The starting design was a 94-residue, three-helix minibinder set against a MIP18 family-like domain-containing protein from the Parcubacteria group.

Target sequence: MLQLSDLLSRFKGISNTEKIKKEVAGQEITTIIGVPVTYQQIAISKNTLILKVQPIIKSEVMLKKEELLQKIKNIPGLEHITSIQ

Starting binder sequence: SSEEEDEEIERKLRRIREILNEVLDVVEEELKEKPSEEAREMVKELREQEEDVKDLSRRYREPKSEAQRRQLRRVILAMSEKYEEFEEELKELD

The predicted pose of the binder on its target:
């Protein structure tokens, strides 16, 4: 039987909007680049979206940087992102 | 098409709010019987989440662009999936 503390812990994990934002960003990057990018490979630092991907994938991202930034800034909670690294 | 997508999103948002209210009712009842800092913090988090969902609803009804509406839809659908899974777990706690 789950205790109230277990219920609250599960709810806190579900309501984590930072993970959701990264998941949506990852879906957008995957669509444009054609290579899977997961939420775990994405970090947010101030106005920068940091991609933890292989160098060849990062090169593809940088070639399409402006397109990606335009799409990412439409994601609720990521409107302030102006750079990708 | 677009009208059907909007109706689906509105249903999802209503469902998320219903689940939030159900959890809030449970936590508030527990708080009445056994006050705790953990329960008070949870009520605060639940009410903040309610405000976030209301904000998503408002923005989805008046998006700045079609591109923003699509991203709002993606976020709402992702949230909905997580809340529906959570509700199924709650139903199995008996």
């Amino acid at each position: 039987m789950l205790q109230l503390s277990d219920l609250l812990s599960r709810f806190k994990g579900i309501s984590n909007t930072e993970k959701i934002k990264k998941e949506v960003a990852g879906q957008e990057i995957t669509t444009i680049i054609g290579v899977p990018v997961t939420y775990q490979q994405i970090a947010i630092s101030k106005n920068t979206l940091i991609l933890k991907v292989q160098p060849i994938i990062k090169s593809e991202v940088m070639l399409k940087k402006e397109e990606l930034l335009q799409k990412i800034k439409n994601i609720p909670g990521l409107e302030h992102i102006t750079s990708i690294q | 098409s677009s009208e059907e997508e909007d109706e689906e999103i509105e249903r999802k948002l209503r469902r998320i709010r219903e689940i939030l209210n159900e959890v809030l009712d449970v936590v508030e009842e527990e708080l009445k019987e056994k006050p705790s800092e953990e329960a008070r913090e949870m009520v605060k988090e639940l009410r903040e989440q309610e405000e976030d969902v209301k904000d998503l609803s408002r923005r989805y009804r008046e998006p700045k662009s079609e591109a923003q509406r699509r991203q709002l839809r993606r976020v709402i659908l992702a949230m909905s999936e997580k809340y529906e899974e959570f509700e199924e777990e709650l139903k199995e706690l008996d």

No experimental measurements were used; all structures and binding effects are computational predictions.

The binder lay across two regions of the target. At the first, binder L20, M42, L46, Y83 and F86 surrounded target F11, while the end of helix 3 reached target L2, L7 and R10. At the second, binder L56, L72 and V75 gathered around target P76, and binder R59, R74 and K82 formed salt bridges with target E79, E28 and E23, respectively. Each variant mutated the incumbent, the best binder so far, and was compared with it.

## Variant 1

L56Q, S65A and M79L left predicted affinity essentially unchanged. In helix 2, glutamine 56 gave up leucine's contact with target P76, and loop residue 65 lost a faint touch on target N74. Leucine 79 in helix 3 rested against target I20 as methionine had, a conservative hydrophobic exchange. The starting design remained the incumbent.

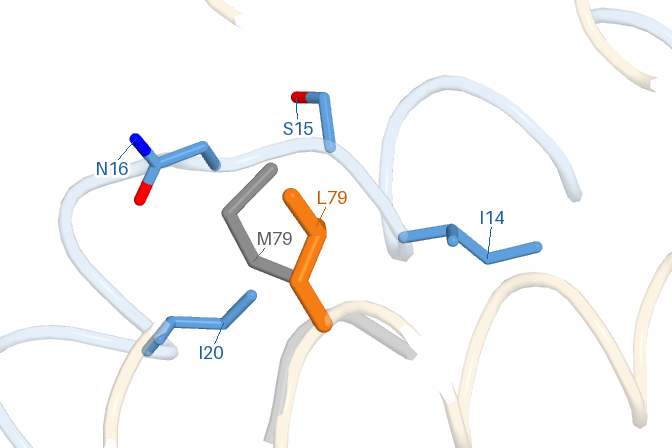
Binder M79L near target I14, S15 and I20, with the old side chain gray, the new one orange and target residues blue. The close-ups each come from a single predicted structure, whose polar contacts are dashed; only those that persist from model to model count as bonds in the text.

## Variant 2

M42Y, Q71F and M79N scored below the incumbent and were dropped. The complex could not be modelled reliably, so the new contacts were unknown. Binder M42 had met target L8 and F11, Q71 had hydrogen-bonded to target E28, and M79 had covered target I20. The rings may have crowded their sites, or polar asparagine may have suited isoleucine poorly.

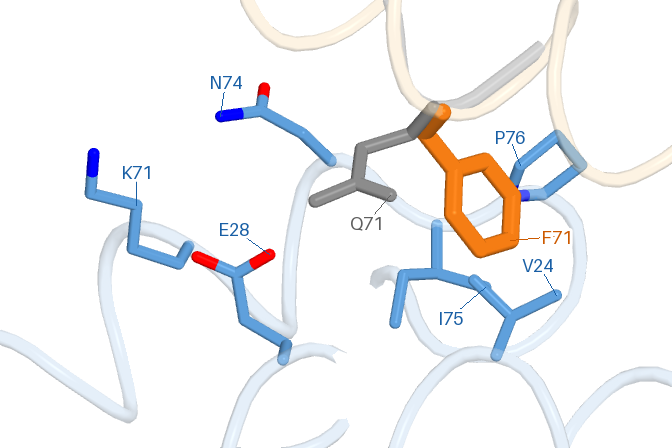
Binder Q71F, laid onto the earlier pose, near target E28, N74 and I75.

## Variant 3

L93V made no appreciable difference to the score and was not kept. Near the end of helix 3, valine touched target L2 just as leucine had, suggesting that either aliphatic side chain could make this limited contact.

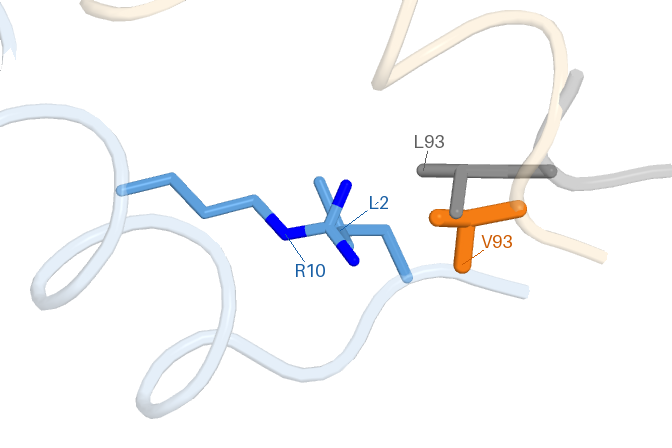
Binder L93V with target L2 and R10.

## Variant 4

E89L and L93F produced a predicted gain, and the variant became the incumbent. Leucine 89 exchanged a salt bridge with target R10 for nonpolar contact with the same residue. Phenylalanine 93 reached beyond target L2 to Q3, L4 and L7. Wider coverage of this largely hydrophobic patch was a plausible cause, although the mutations were not tested separately.

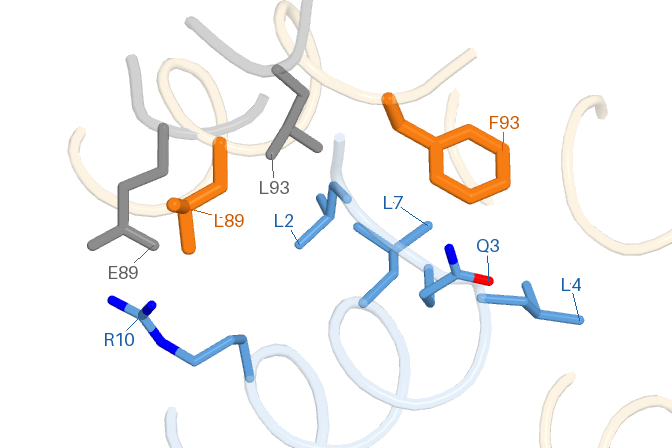
Binder L93F and E89L near target L2, L4, L7 and R10, with the old binder laid onto the new pose.

## Variant 5

With E45L, predicted affinity increased, and the mutation was carried forward. This helix 2 glutamate had formed a salt bridge with target K12; leucine instead lay against both K12 and F11 of the target. Binder E41 took over the salt bridge, so the design apparently gained hydrophobic burial while still pairing the lysine's charge. Elsewhere, binder L89 reached target L2 and binder E30 left target L4.

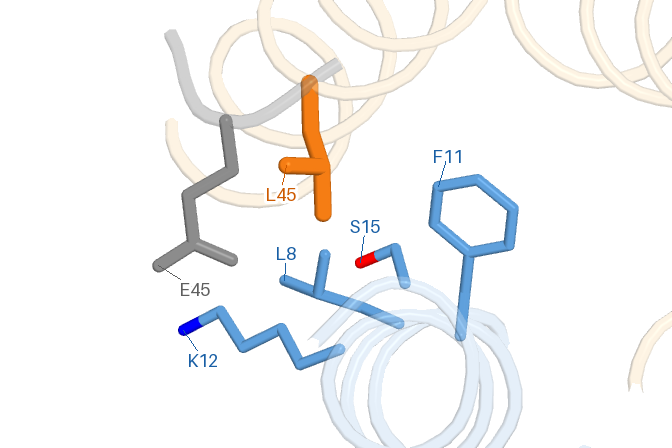
Binder E45L beside target F11 and K12.

## Variant 6

L46A with A78L was superior by the score, and both were retained. Alanine 46 in helix 2 still contacted target F11 despite its smaller size. In helix 3, alanine 78 had only grazed target I20, whereas leucine extended to target E23. The leucine may have filled spare room, but several other hydrophobic contacts faded, and neither mutation could be credited alone.

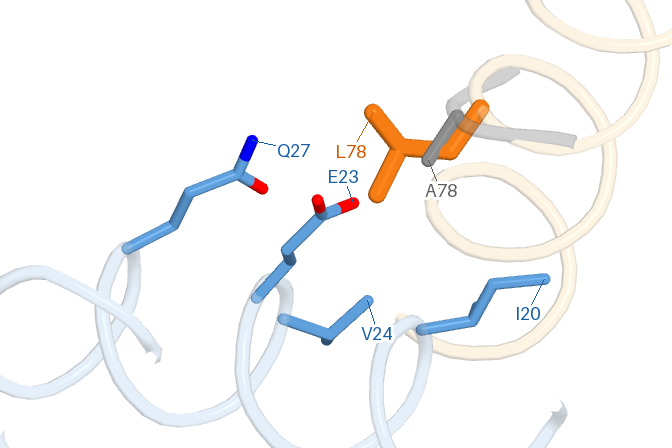
Binder A78L near target I20, E23, V24 and Q27.

## Variant 7

L20F and A39K gave a predicted loss and were discarded. Phenylalanine 20 in helix 1 kept leucine's contact with target F11, and lysine 39 in helix 2 reached target L4, which alanine had scarcely met. Meanwhile binder E38, E41 and M42 lost contacts with target L4, L8 and L7, respectively. The extra bulk may have disturbed helix 2, though contacts were also gained elsewhere.

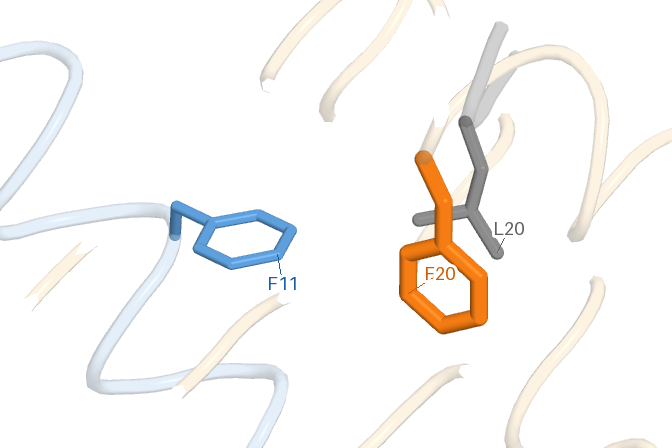
Binder L20F next to target F11.

## Variant 8

Predicted affinity decreased with Q68R, M79R and F93L, so the incumbent stood. Arginine 68, early in helix 3, turned a marginal contact into a hydrogen bond to the backbone of target N74 and a salt bridge with target E79. Arginine 79 settled against target I20. Leucine 93, however, held only target L2, abandoning Q3, L4 and L7. Losing the ring's coverage probably outweighed what the arginines added.

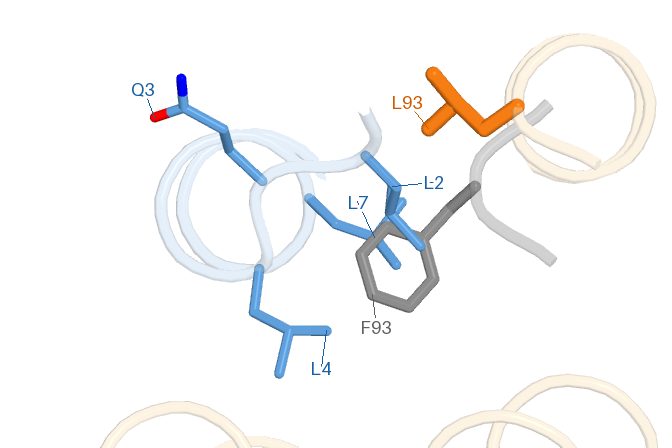
Binder F93L with target L2, Q3, L4 and L7.

## Variant 9

E51R, D52I and Q71A scored above the incumbent and replaced it. In helix 2, residue 51 stayed clear of the target and residue 52 only brushed target T17, before and after. Alanine 71 lost the hydrogen bond to target E28 but stayed against target N74 and I75, while binder L90 regained target L7. The hydrogen bond appeared dispensable, but the contacts did not clearly explain the gain.

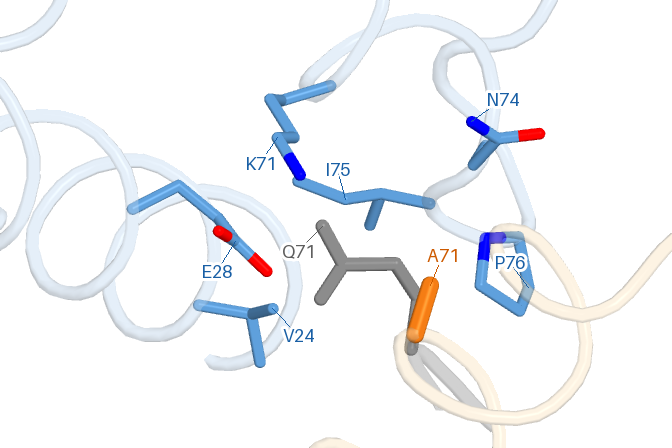
Binder Q71A near target E28, N74 and I75.

## Variant 10

L78F and F93Y were inferior by the score and were set aside. Both kept their partners: target I20 and E23 for residue 78, and target L2, Q3, L4 and L7 for residue 93. Binder R70 moved near the like-charged target K71, while a similar repulsion between binder K82 and target K19 disappeared. The contacts left the loss unexplained; crowding at 78 or a poorly accommodated hydroxyl at 93 was possible.

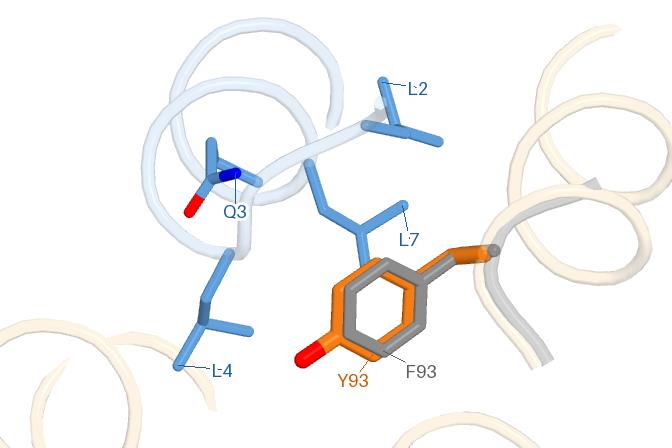
Binder F93Y beside target L2, Q3, L4 and L7.

## Variant 11

A71K, R74Q and L78V caused a large predicted loss and were rejected. Glutamine 74 in helix 3 surrendered arginine's salt bridge with target E28, keeping contact with target V24 and hydrogen-bonding to target Q27. Binder lysine 71 picked up the bridge to target E28, and the shorter valine 78 lost target E23. Supplying the charge from another position seemed not to compensate, although any of the mutations could have contributed.

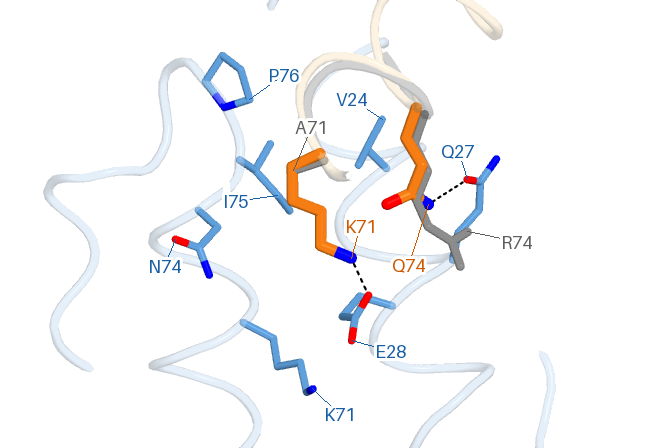
Binder A71K and R74Q near target V24, Q27, E28 and N74.

## Variant 12

M42A and Q68R raised predicted affinity, giving a new incumbent. Alanine 42 kept target L8 but released L7 and F11, and neighboring helix 2 contacts thinned. Arginine 68 again bonded to the backbone of target N74 and paired with target E79, this time with binder F93 in place. Those polar contacts may have helped, or the smaller residue 42 may have eased the fit.

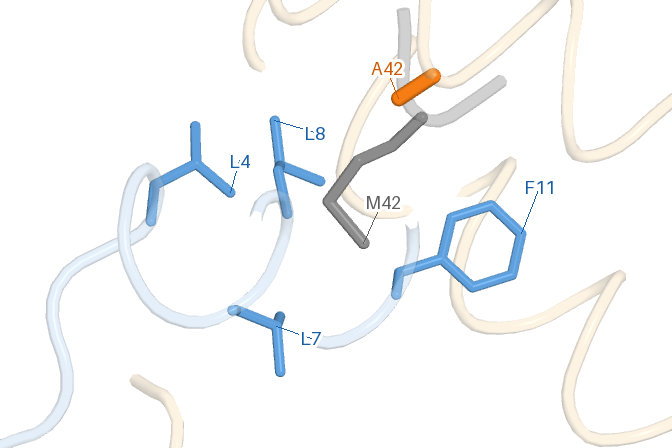
Binder M42A near target L4, L7, L8 and F11.

## Variant 13

V23E, R68L and D94Q lowered the score and were not adopted. In helix 1, glutamate 23 put a charge where valine had touched the nonpolar ring of target F11, a probably costly pairing. Leucine 68 could form neither the hydrogen bond to target N74 nor the salt bridge with target E79. The binder's terminal residue 94 also lost contact with target M1.

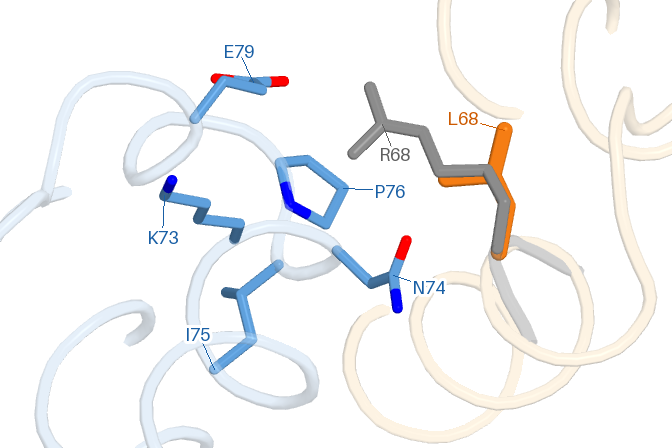
Binder R68L near target N74, P76 and E79.

## Variant 14

A67D, L72V and M79R, all in helix 3, brought a predicted gain and were carried forward. Aspartate 67 formed a salt bridge with target K71, where alanine had merely skimmed target N74. Valine 72 preserved the contact with target P76. Arginine 79 stayed against target I20 and added a hydrogen bond to target T17, suiting a site with both nonpolar and polar groups. It had also appeared in the lower-scoring variant 8, without that bond, so its own contribution remained uncertain.

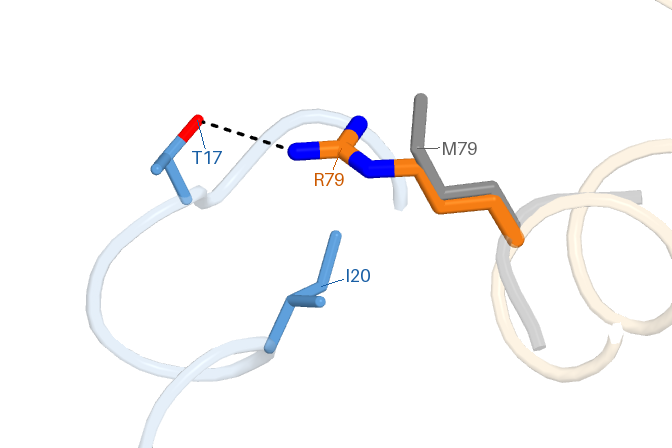
Binder M79R with target T17 and I20.

## Variant 15

E38S, R68Q and L89D scored about level with the incumbent, which was kept. Serine 38 in helix 2 largely withdrew from target S5 and L8, and glutamine 68 lost arginine's bonds to target N74 and E79. Aspartate 89 formed a salt bridge with target R10 as binder E85 lost its own. Either the changes offset one another or these exposed polar contacts mattered little.

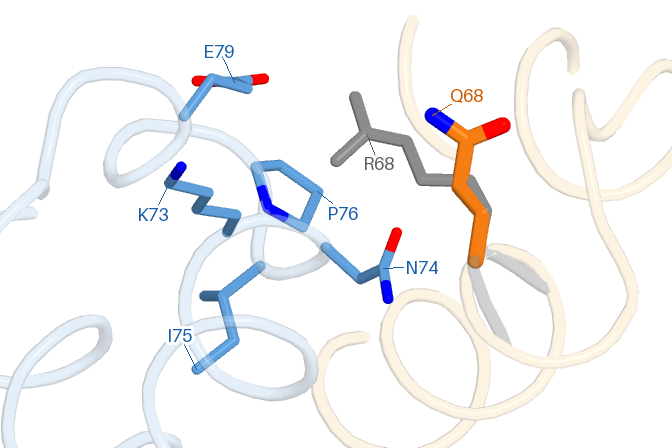
Binder R68Q near target N74, P76 and E79.

## Variant 16

With V72K, E92M and F93Y, predicted affinity fell sharply, and none was retained. No dependable binding arrangement emerged. Binder V72 had rested on target P76, E92 had hardly reached target L2, and F93 had covered the patch from target L2 to L7. A charge beside the proline may have been unfavorable, and tyrosine 93 had now accompanied two losses, though never alone.

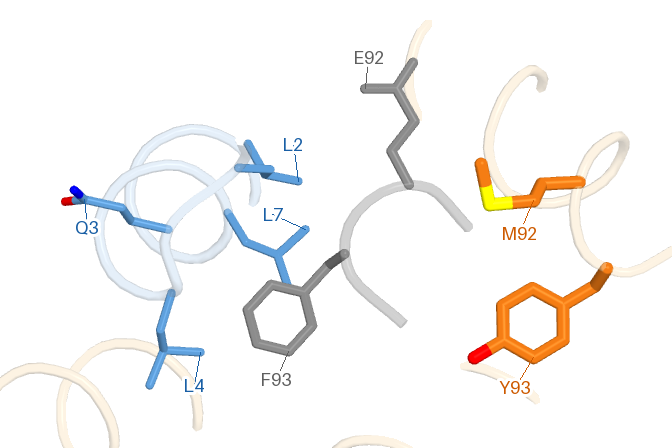
Binder F93Y and E92M, laid onto the earlier pose, near target L2, Q3, L4 and L7.

## Variant 17

V23L, K54E and D67S were neutral by the score, leaving the incumbent in place. Leucine 23 added target L7 to its contact with F11, while residue 54 in helix 2 remained away from the target. Serine 67 lost the salt bridge with target K71, and binder R68 lost its bonds to target N74 and E79. Added hydrophobic contact may have balanced the polar losses.

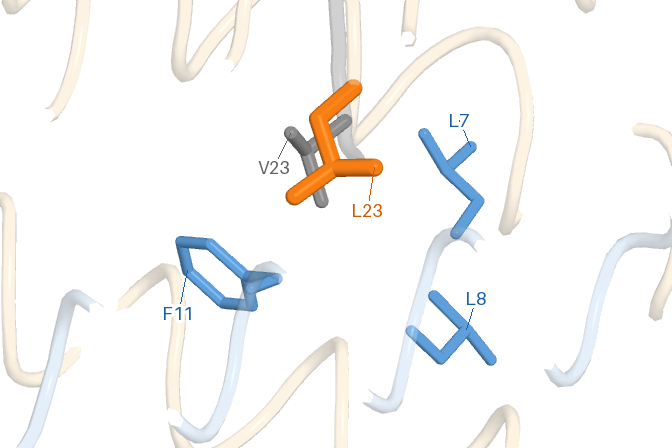
Binder V23L near target L7, L8 and F11.

## Variant 18

L78Q produced no clear predicted change and was not kept. Leucine had leaned against target E23; glutamine hydrogen-bonded to target E23 and Q27 and also touched V24. The new bonds may only have repaid the cost of removing water from the amide, and binder R74 lost some contact with target Q27.

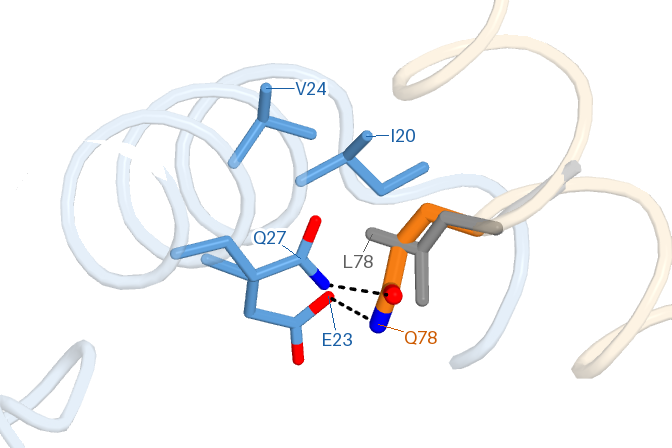
Binder L78Q near target E23, V24 and Q27.

## Variant 19

R74L and E85D scored far below the incumbent and were dropped. The binder's placement became too uncertain to assign contacts. Arginine 74 had lain across target V24, bonded to the backbone of target Q27 and paired with target E28; leucine could offer only nonpolar contact. Shortening residue 85 in helix 3 may also have weakened its salt bridge with target R10, but that bridge had vanished in variants 15 and 18 without evident cost, making residue 74 the likelier cause.

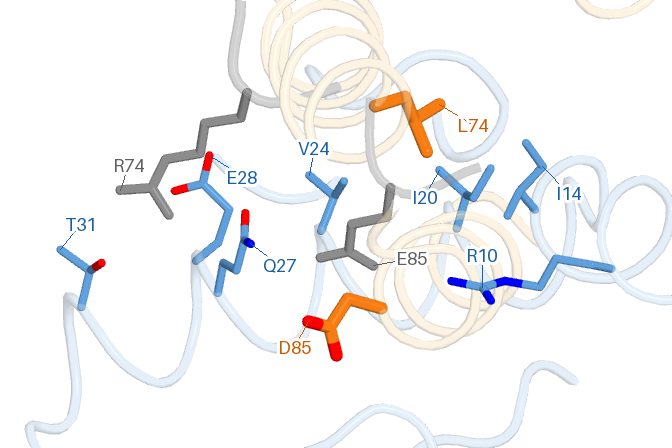
Binder R74L and E85D, laid onto the earlier pose, near target R10, V24, Q27 and E28.

## What the target favors

The best design was variant 14, which scored far above the start and had a confidently predicted interface. It carried M42A, E45L, L46A, E51R, D52I, A67D, Q68R, Q71A, L72V, A78L, M79R, E89L and L93F.

Final binder sequence: SSEEEDEEIERKLRRIREILNEVLDVVEEELKEKPSEEAREAVKLAREQERIVKDLSRRYREPKSEDRRRAVRRVILLRSEKYEEFEELLKEFD

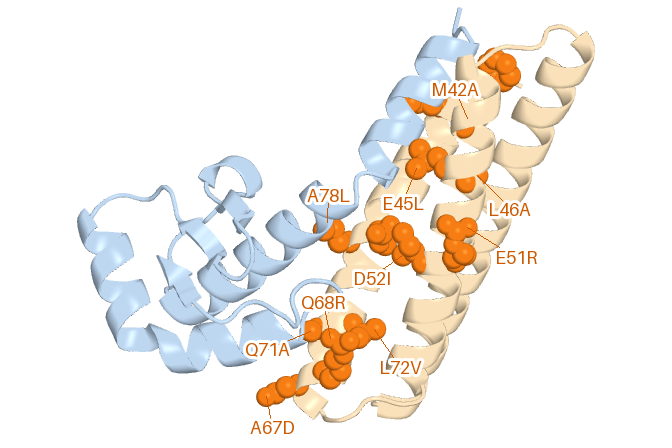
The final complex, with the target pale blue, the binder pale orange and side chains that differ from the start as orange spheres.

The predictions favored hydrophobic coverage of the target's first helix and the loop before it. Binder F93 spanned target L2 to L7, while binder L20, V23, L45 and F86 enclosed target F11, with alanine sufficient at binder 42 and 46. E45L was the only gain traced to a single mutation.

Along the rest of helix 3, the predictions favored arginine at binder 74 facing target E28, since both variants that replaced it suffered large predicted losses. They also favored a small residue at binder 71, nonpolar residues at 72 and 75 against target P76, and leucine or glutamine at 78. Binder D67, R68 and R79 complemented target K71, E79 and T17, respectively, although the bonds from 67 and 68 could be lost in variants with little net change.

The changes to avoid, all inferred from combined mutations, were aromatic rings at binder 20, 42, 71 or 78, a charge at 23 or 72, and leucine or tyrosine in place of F93.